# Editing a minibinder against ParE

The target is the plasmid stabilization system protein ParE from Candidatus Kentron sp. DK.

Target sequence: MMAKLYFTERYKRDLLRIYKTSLRDFGYGTAQKTMRQIRAVEARLREDELIGKTDPEHHSHRFSFVSIRNSQKLFFEKDGDVIYMVTAGHDHRNWKVLLKGLERYTDEQISKSKR

Starting binder: MFEELKKMNLKEAKKSLKDLQDGLKLLEEFFKEASKDQGSSKEFVKDYKEFKKLIKKFIKFAKKLIKERKASGEKD

The predicted pose of the binder on its target:
């Protein structure tokens, strides 16, 4: 049984930003490849082919992630049959601070999705 | 981005056009999926539409450039 992906507003804006910056900084081929790779990870998460990892020391006790080689991290949380895609961004960000700030936001998004 | 296209030879311009078209399709598919069972904010929709319009301008420019270079006899 395939999982349902719920795309938070933050995640949608992050994906658009990632595409825009990749196009600006690295060109058309890299931007398309990056988007293809992200969409492939989402598909594998939906099909339960990827479990993801947690890194309490550098990221969060709460949010799981998948790394795209030398590029982006995608952060998410499973709640029942739904996978909430919370945020995405470059490997070398201060993820511990950013993810802590997204806990309440994620609670709100989960609550909103169940109404 | 227009300036990068102007510097490309015919082969590079064709590849860039394909990459832009593929990227636009992926972006449109994502937007449809993300909007299917949930709404998107007005701010995101506006930003998405503006970016999509920009990508379409790049595609149109790339097509025009390719046509002009083929007319001048440039090869891949």
């Amino acid at each position: 049984m395939m999982a349902k992906l719920y795309f938070t507003e933050r995640y949608k804006r992050d994906l658009l930003r990632i595409y825009k910056t990749s196009l600006r900084d690295f060109g058309y081929g890299t931007a398309q490849k990056t988007m293809r790779q992200i969409r492939a990870v989402e598909a594998r998460l939906r099909e339960d082919e990827l479990i993801g990892k947690t890194d309490p020391e550098h990221h969060s006790h709460r949010f799981s992630f998948v790394s795209i080689r030398n590029s982006q991290k995608l952060f998410f949380e499973k709640d029942g049959d739904v996978i909430y895609m919370v945020t995405a961004g470059h490997d070398h960000r201060n993820w511990k601070v950013l993810l802590k700030g997204l806990e309440r936001y994620t609670d709100e998004q989960i609550s909103k999705s169940k109404r | 981005m227009f300036e990068e296209l102007k510097k490309m030879n015919l082969k590079e311009a064709k590849k860039s056009l394909k990459d832009l078209q593929d990227g636009l399709k992926l972006l449109e598919e994502f937007f449809k999926e993300a909007s299917k069972d949930q709404g998107s904010s007005k701010e995101f929709v506006k930003d998405y539409k503006e970016f999509k319009k920009l990508i379409k301008k790049f595609i149109k420019f790339a097509k025009k450039l390719i046509k002009e270079r083929k007319a001048s006899g440039e090869k891949d």

All structures here are computed, and every statement about binding is a prediction drawn from a modelled interface, not a measurement.

## Helix 2 and the target's arginines

Q: What does E33L do to the starting binder, our first baseline?

A: It is predicted to weaken binding. Binder Glu33, in helix 2, lies against target Phe7 and forms salt bridges with Arg39 and Arg46, whereas leucine only grazes them. A greasy side chain probably suits this charged patch poorly. The baseline stays.

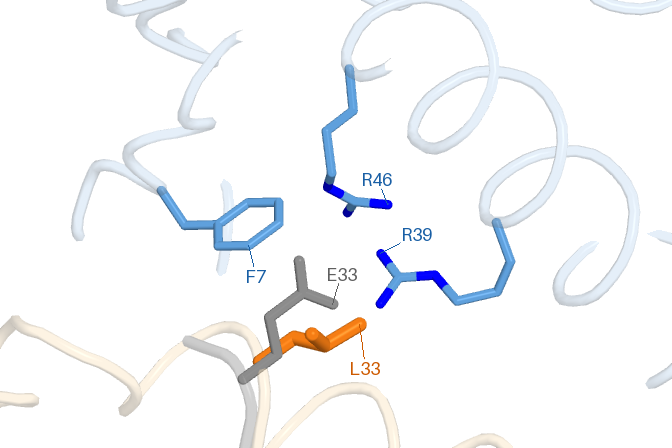
E33L near target Phe7, Arg39 and Arg46, with the old side chain gray, the new one orange and target residues blue. The close-ups each come from a single predicted structure, whose polar contacts are dashed; only those that persist from model to model count as bonds in the text.

Q: How do D19S, L26Y and F58M fare together?

A: The mutant scores below the baseline and is dropped. Binder Ser19 lacks aspartate's hydrogen bond to the target's Gly29 backbone, Tyr26 trades target Arg36 for Arg39, and Met58 makes no lasting contact. Binder Phe30 and Glu33 both lose Arg39, perhaps crowded out by the tyrosine.

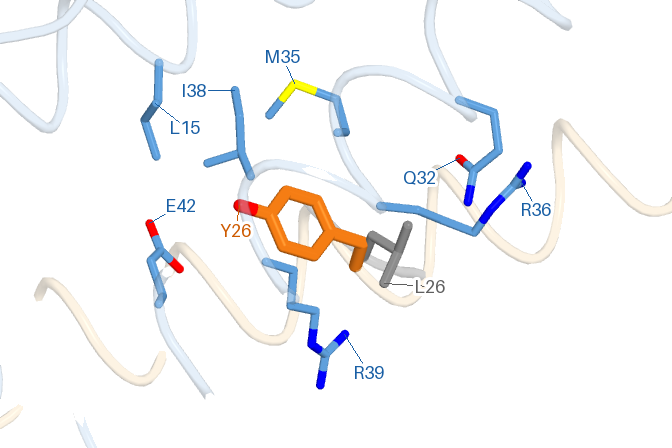
L26Y with target residues including Met35, Arg36 and Arg39.

Q: What about D22E alone?

A: It is expected to help, and becomes the baseline. Like aspartate, binder Glu22 rests against target Gln32 and pairs with Arg36, but it also hydrogen-bonds to Gln32. The extra methylene likely supplies the reach.

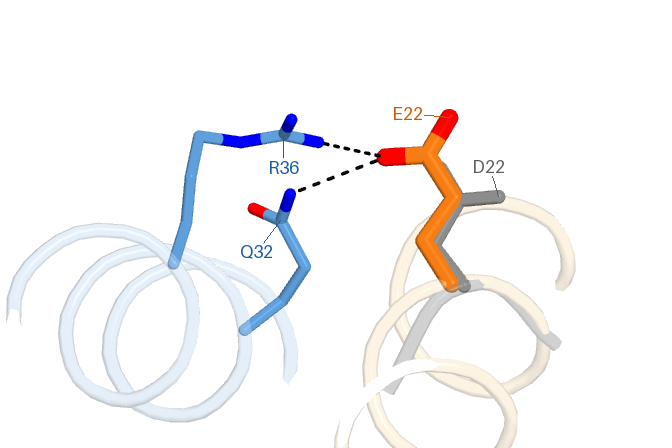
D22E beside target Gln32 and Arg36.

## The contact faces of helices 2 and 3

Q: What happens with L26S, A34L and F51D?

A: The mutant is far less likely to bind, by the model, and is discarded. No reliable pose emerges. In the baseline, binder Leu26 covers target Met35 and Arg36, Ala34 meets Phe7 and Lys12, and Phe51 spans Leu16, Tyr19, Lys20 and Leu23. Losing hydrophobic cover or crowding the alanine's site could each be responsible.

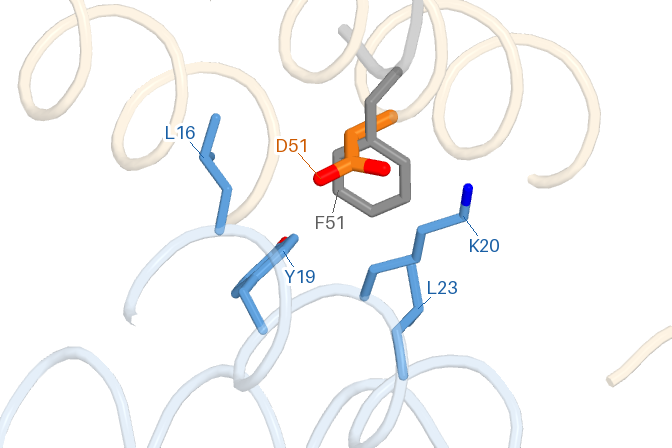
F51D with target Leu16, Tyr19, Lys20 and Leu23.

Q: And the single edit E29P?

A: It scores far below the baseline, with no dependable pose, and is left behind. Binder Glu29 only brushes target Arg39, so little direct contact is at stake. Proline cannot donate a backbone hydrogen bond and probably distorts helix 2.

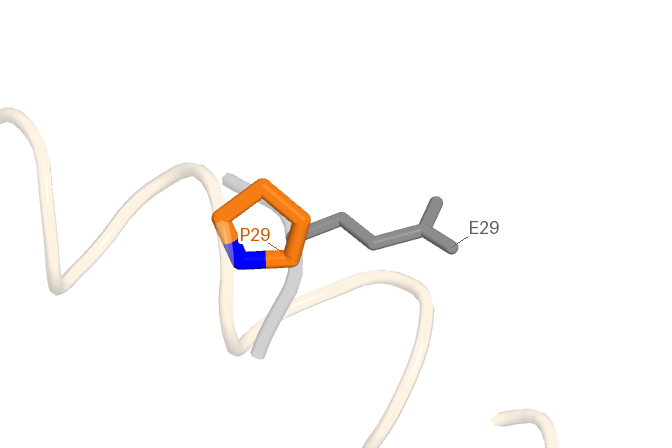
E29P, with no target residue near enough to draw.

Q: How does the combination L27F, F30I and D47E compare?

A: It is a much poorer predicted binder, so the baseline stands. Binder Phe30 reaches target Phe7, Tyr11, Lys12, Leu15, Arg39 and Glu42, of which isoleucine keeps only Phe7 and Lys12. Binder Phe27 leaves target Tyr19 for Leu15 and Met35, Glu47 adds a salt bridge to Arg13, and the pose shifts. The lost ring is a plausible cause, though not isolated.

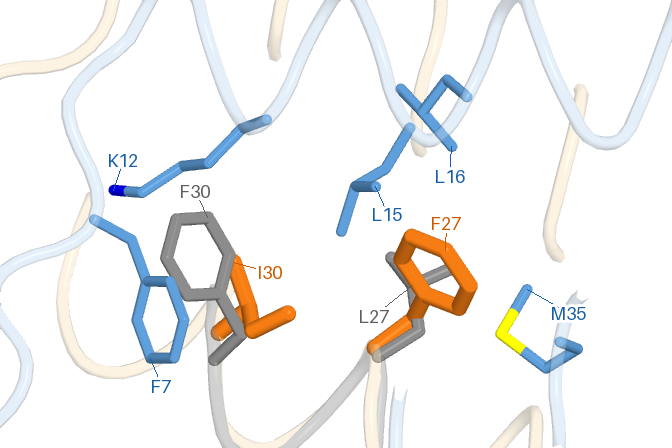
F30I and L27F, the old binder laid onto the new pose, with target Phe7, Lys12, Leu15, Leu16 and Met35.

## Around target Tyr28, Leu16 and Arg39

Q: What comes of E4R, D19Y and F51L?

A: Together they are predicted to strengthen binding, and all enter the baseline. In helix 1, where Glu4 had no stable contact, Arg4 hydrogen-bonds to the target's Arg24 backbone and lies along Gly27 and Tyr28. Binder Tyr19 gives up a hydrogen bond but extends to target Gln32, while Leu51 keeps the old contacts except Leu23. Wider coverage around target Tyr28 may explain the gain.

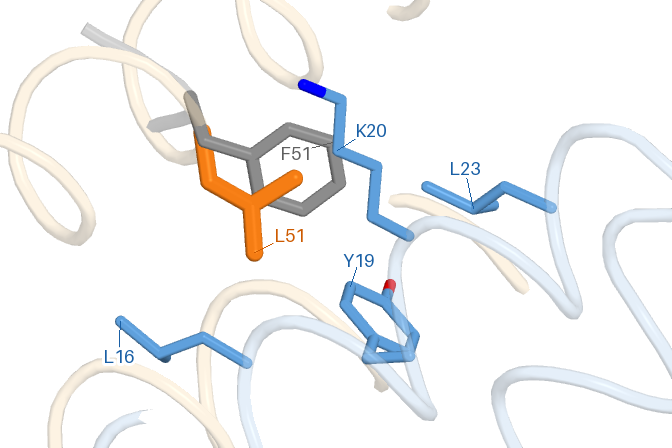
F51L with target Leu16, Tyr19, Lys20 and Leu23.

Q: What follows from L20E, F44Y and F58D?

A: Predicted binding is about unchanged, and the edits are not kept. Binder Glu20 still touches target Tyr28, and Tyr44 meets Lys12, Arg13 and Leu16 as phenylalanine did. Binder Asp58 gains a hydrogen bond to target Tyr28, but Arg4 loses its contacts, which may offset it.

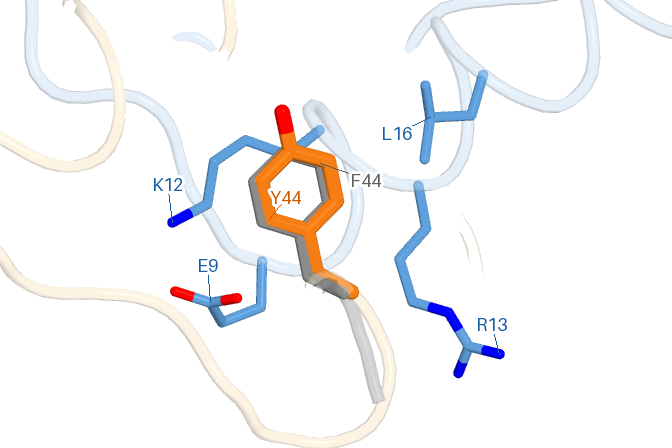
F44Y with target Glu9, Lys12, Arg13 and Leu16.

Q: How about L20F, F30Q and F44W?

A: This mutant scores far below the baseline and is set aside. The model cannot place it with confidence, so its contacts are unknown. It enlarges the side chains facing target Tyr28 and Leu16 and makes the widely connected binder position 30 polar, any of which could spoil the fit.

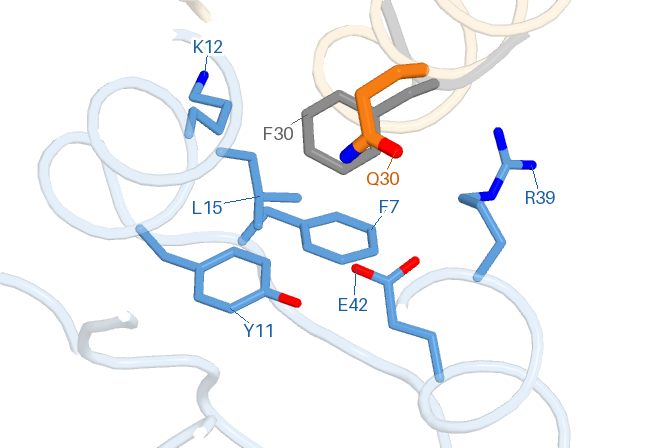
F30Q with target residues including Phe7, Tyr11, Leu15 and Arg39.

Q: Where does E29Q land?

A: It scores level with the baseline, which stays. Glutamine skims target Arg39 just as glutamate did. The charge seems dispensable, supporting the idea that proline's problem was the helix backbone.

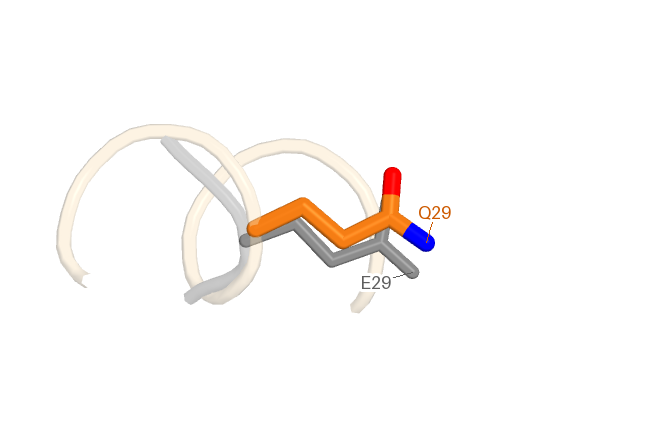
E29Q, with no target residue within drawing range.

Q: What do S16A, D47E and F58L do?

A: They make a better predicted binder and are carried forward. Binder Ala16 keeps serine's contact with target Tyr28, Glu47 keeps the salt bridge to Arg13, and Leu58 has less contact with Tyr28 than phenylalanine did. These contacts do not explain the gain, though alanine and glutamate generally favor helices more than serine and aspartate.

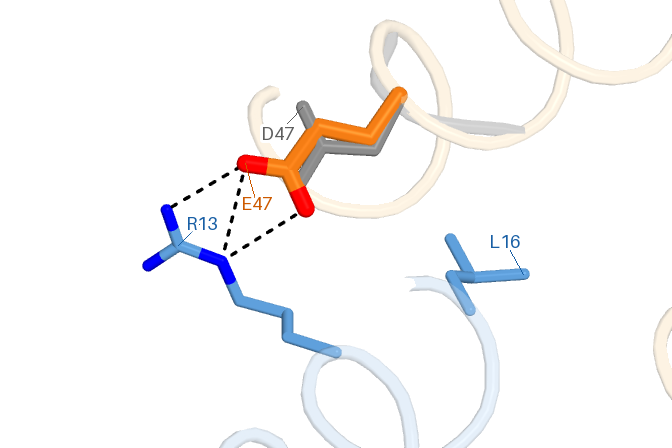
D47E beside target Arg13 and Leu16.

Q: What is the result of L27F, F30V and I55F?

A: The set is expected to hurt greatly and is not adopted. Binder Val30 reaches only target Met35 and Arg39, abandoning Phe7, Tyr11, Lys12 and Leu15. Binder Phe27 moves from target Met35 to Leu16 and Tyr19, Phe55 keeps isoleucine's partners, and Arg4 loses its hold. A new ring at 27 again appears not to compensate for the one removed at 30.

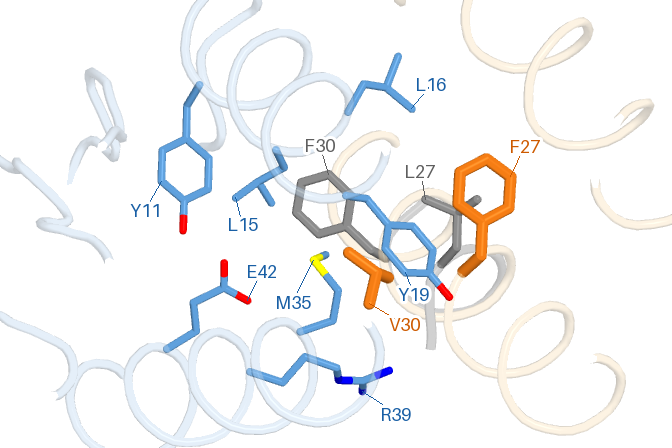
F30V and L27F with target residues including Leu15, Leu16, Tyr19 and Met35.

Q: How do L20F, F44G and L51I perform?

A: By the model, binding becomes much less likely, and the baseline holds. Binder Phe20 and Ile51 keep their predecessors' partners, but Gly44 has no side chain to cover target Lys12, Arg13 and Leu16 and may loosen helix 3. Binder Met1 also loses its backbone hydrogen bond to target Tyr28.

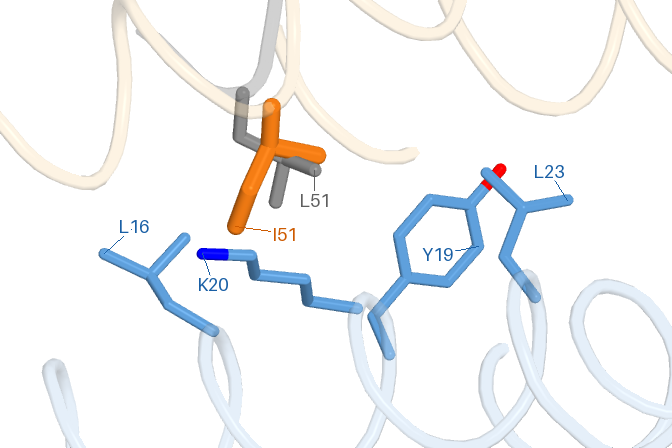
L51I with target Leu16, Tyr19, Lys20 and Leu23.

## Polar contacts and the binder's N-terminus

Q: What is the effect of E22K, E33S and E47K?

A: The mutant scores about the same as the baseline and is not retained. Binder Lys22 loses the hydrogen bond to target Gln32, Ser33 the salt bridges to Arg39 and Arg46, and Lys47 the one to Arg13. These links therefore look dispensable, at least in this combination. The earlier E33L penalty may reflect leucine itself more than the missing charge.

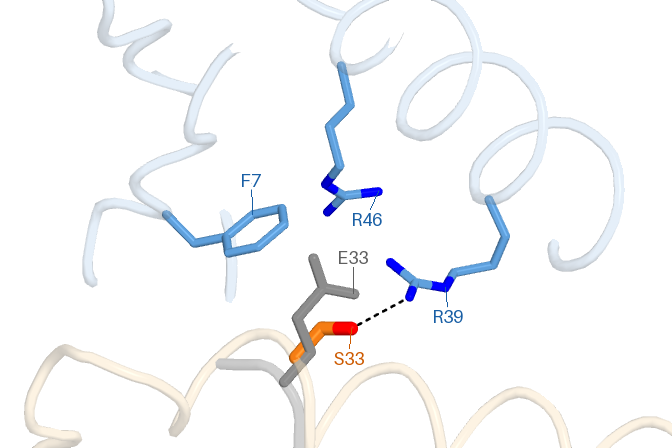
E33S near target Phe7, Arg39 and Arg46.

Q: And M1W, Y19D and F30Y?

A: They are predicted to weaken binding and are dropped. Binder Trp1 adds contact with target Lys20, and Asp19 regains its hydrogen bond to the Gly29 backbone. Binder Tyr30 hydrogen-bonds to target Glu42 but leaves Phe7, Tyr11 and Lys12, while Glu33 loses Phe7 and its bridge to Arg39. The new bonds may not repay that lost packing.

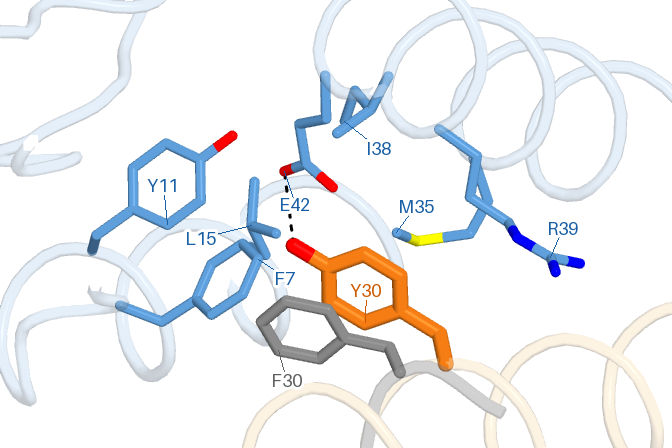
F30Y with target residues including Phe7, Leu15, Arg39 and Glu42.

Q: What happens with L5F, L20F and S40T?

A: The result is a far poorer predicted binder, leaving the baseline in place. Both phenylalanines still touch target Tyr28, but binder Met1 loses its hydrogen bond there and Arg4 its packing, suggesting crowding. In the binder's loop, Thr40 lacks serine's hydrogen bond to target Lys12.

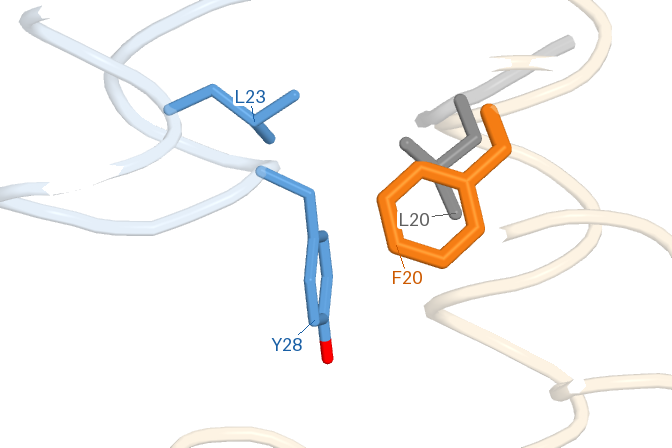
L20F beside target Leu23 and Tyr28.

## What this target wants

The best design carries E4R, S16A, D19Y, D22E, D47E, F51L and F58L. It scores far above the starting binder, with a confidently predicted interface.

Final binder: MFERLKKMNLKEAKKALKYLQEGLKLLEEFFKEASKDQGSSKEFVKEYKELKKLIKKLIKFAKKLIKERKASGEKD

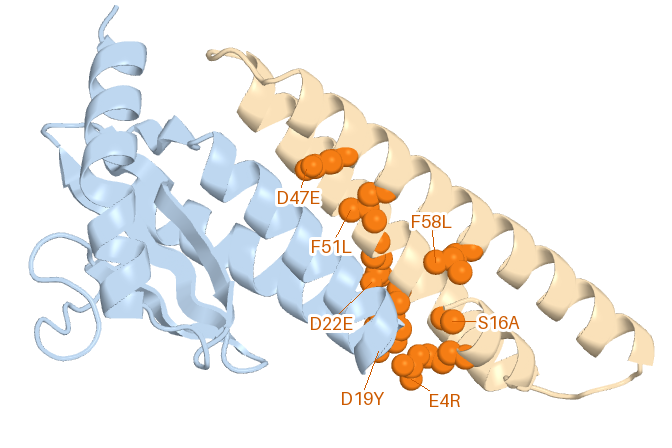
The final complex, target pale blue and binder pale orange, with side chains changed from the start as orange spheres.

The predictions favor phenylalanine at binder position 30, against target Phe7, Tyr11, Lys12, Leu15 and Arg39. Every mutant replacing it scores lower, although each has other edits too. They also favor hydrophobic cover from binder Leu26 and Leu27 over target Met35, a ring at binder position 44 over Leu16, and binder Leu51 and Ile55 along target Tyr19.

Target Tyr28 is best surrounded, in these models, by binder Met1, Arg4, Leu5, Met8, Ala16, Tyr19 and Leu20. Among polar contacts, the favored design has binder Glu22 reaching target Gln32 and the loop from Gln38 to Ser41 hydrogen-bonding to target Phe7, Glu9 and Lys12. Glutamates at 33 and 47 complement the target's arginines but appear replaceable.

The predictions argue against proline within helix 2 and leucine at 33. Less certainly, since these edits only came in combinations, they disfavor phenylalanine at 20 or 27, glycine at 44, and small polar residues at 26 or 51.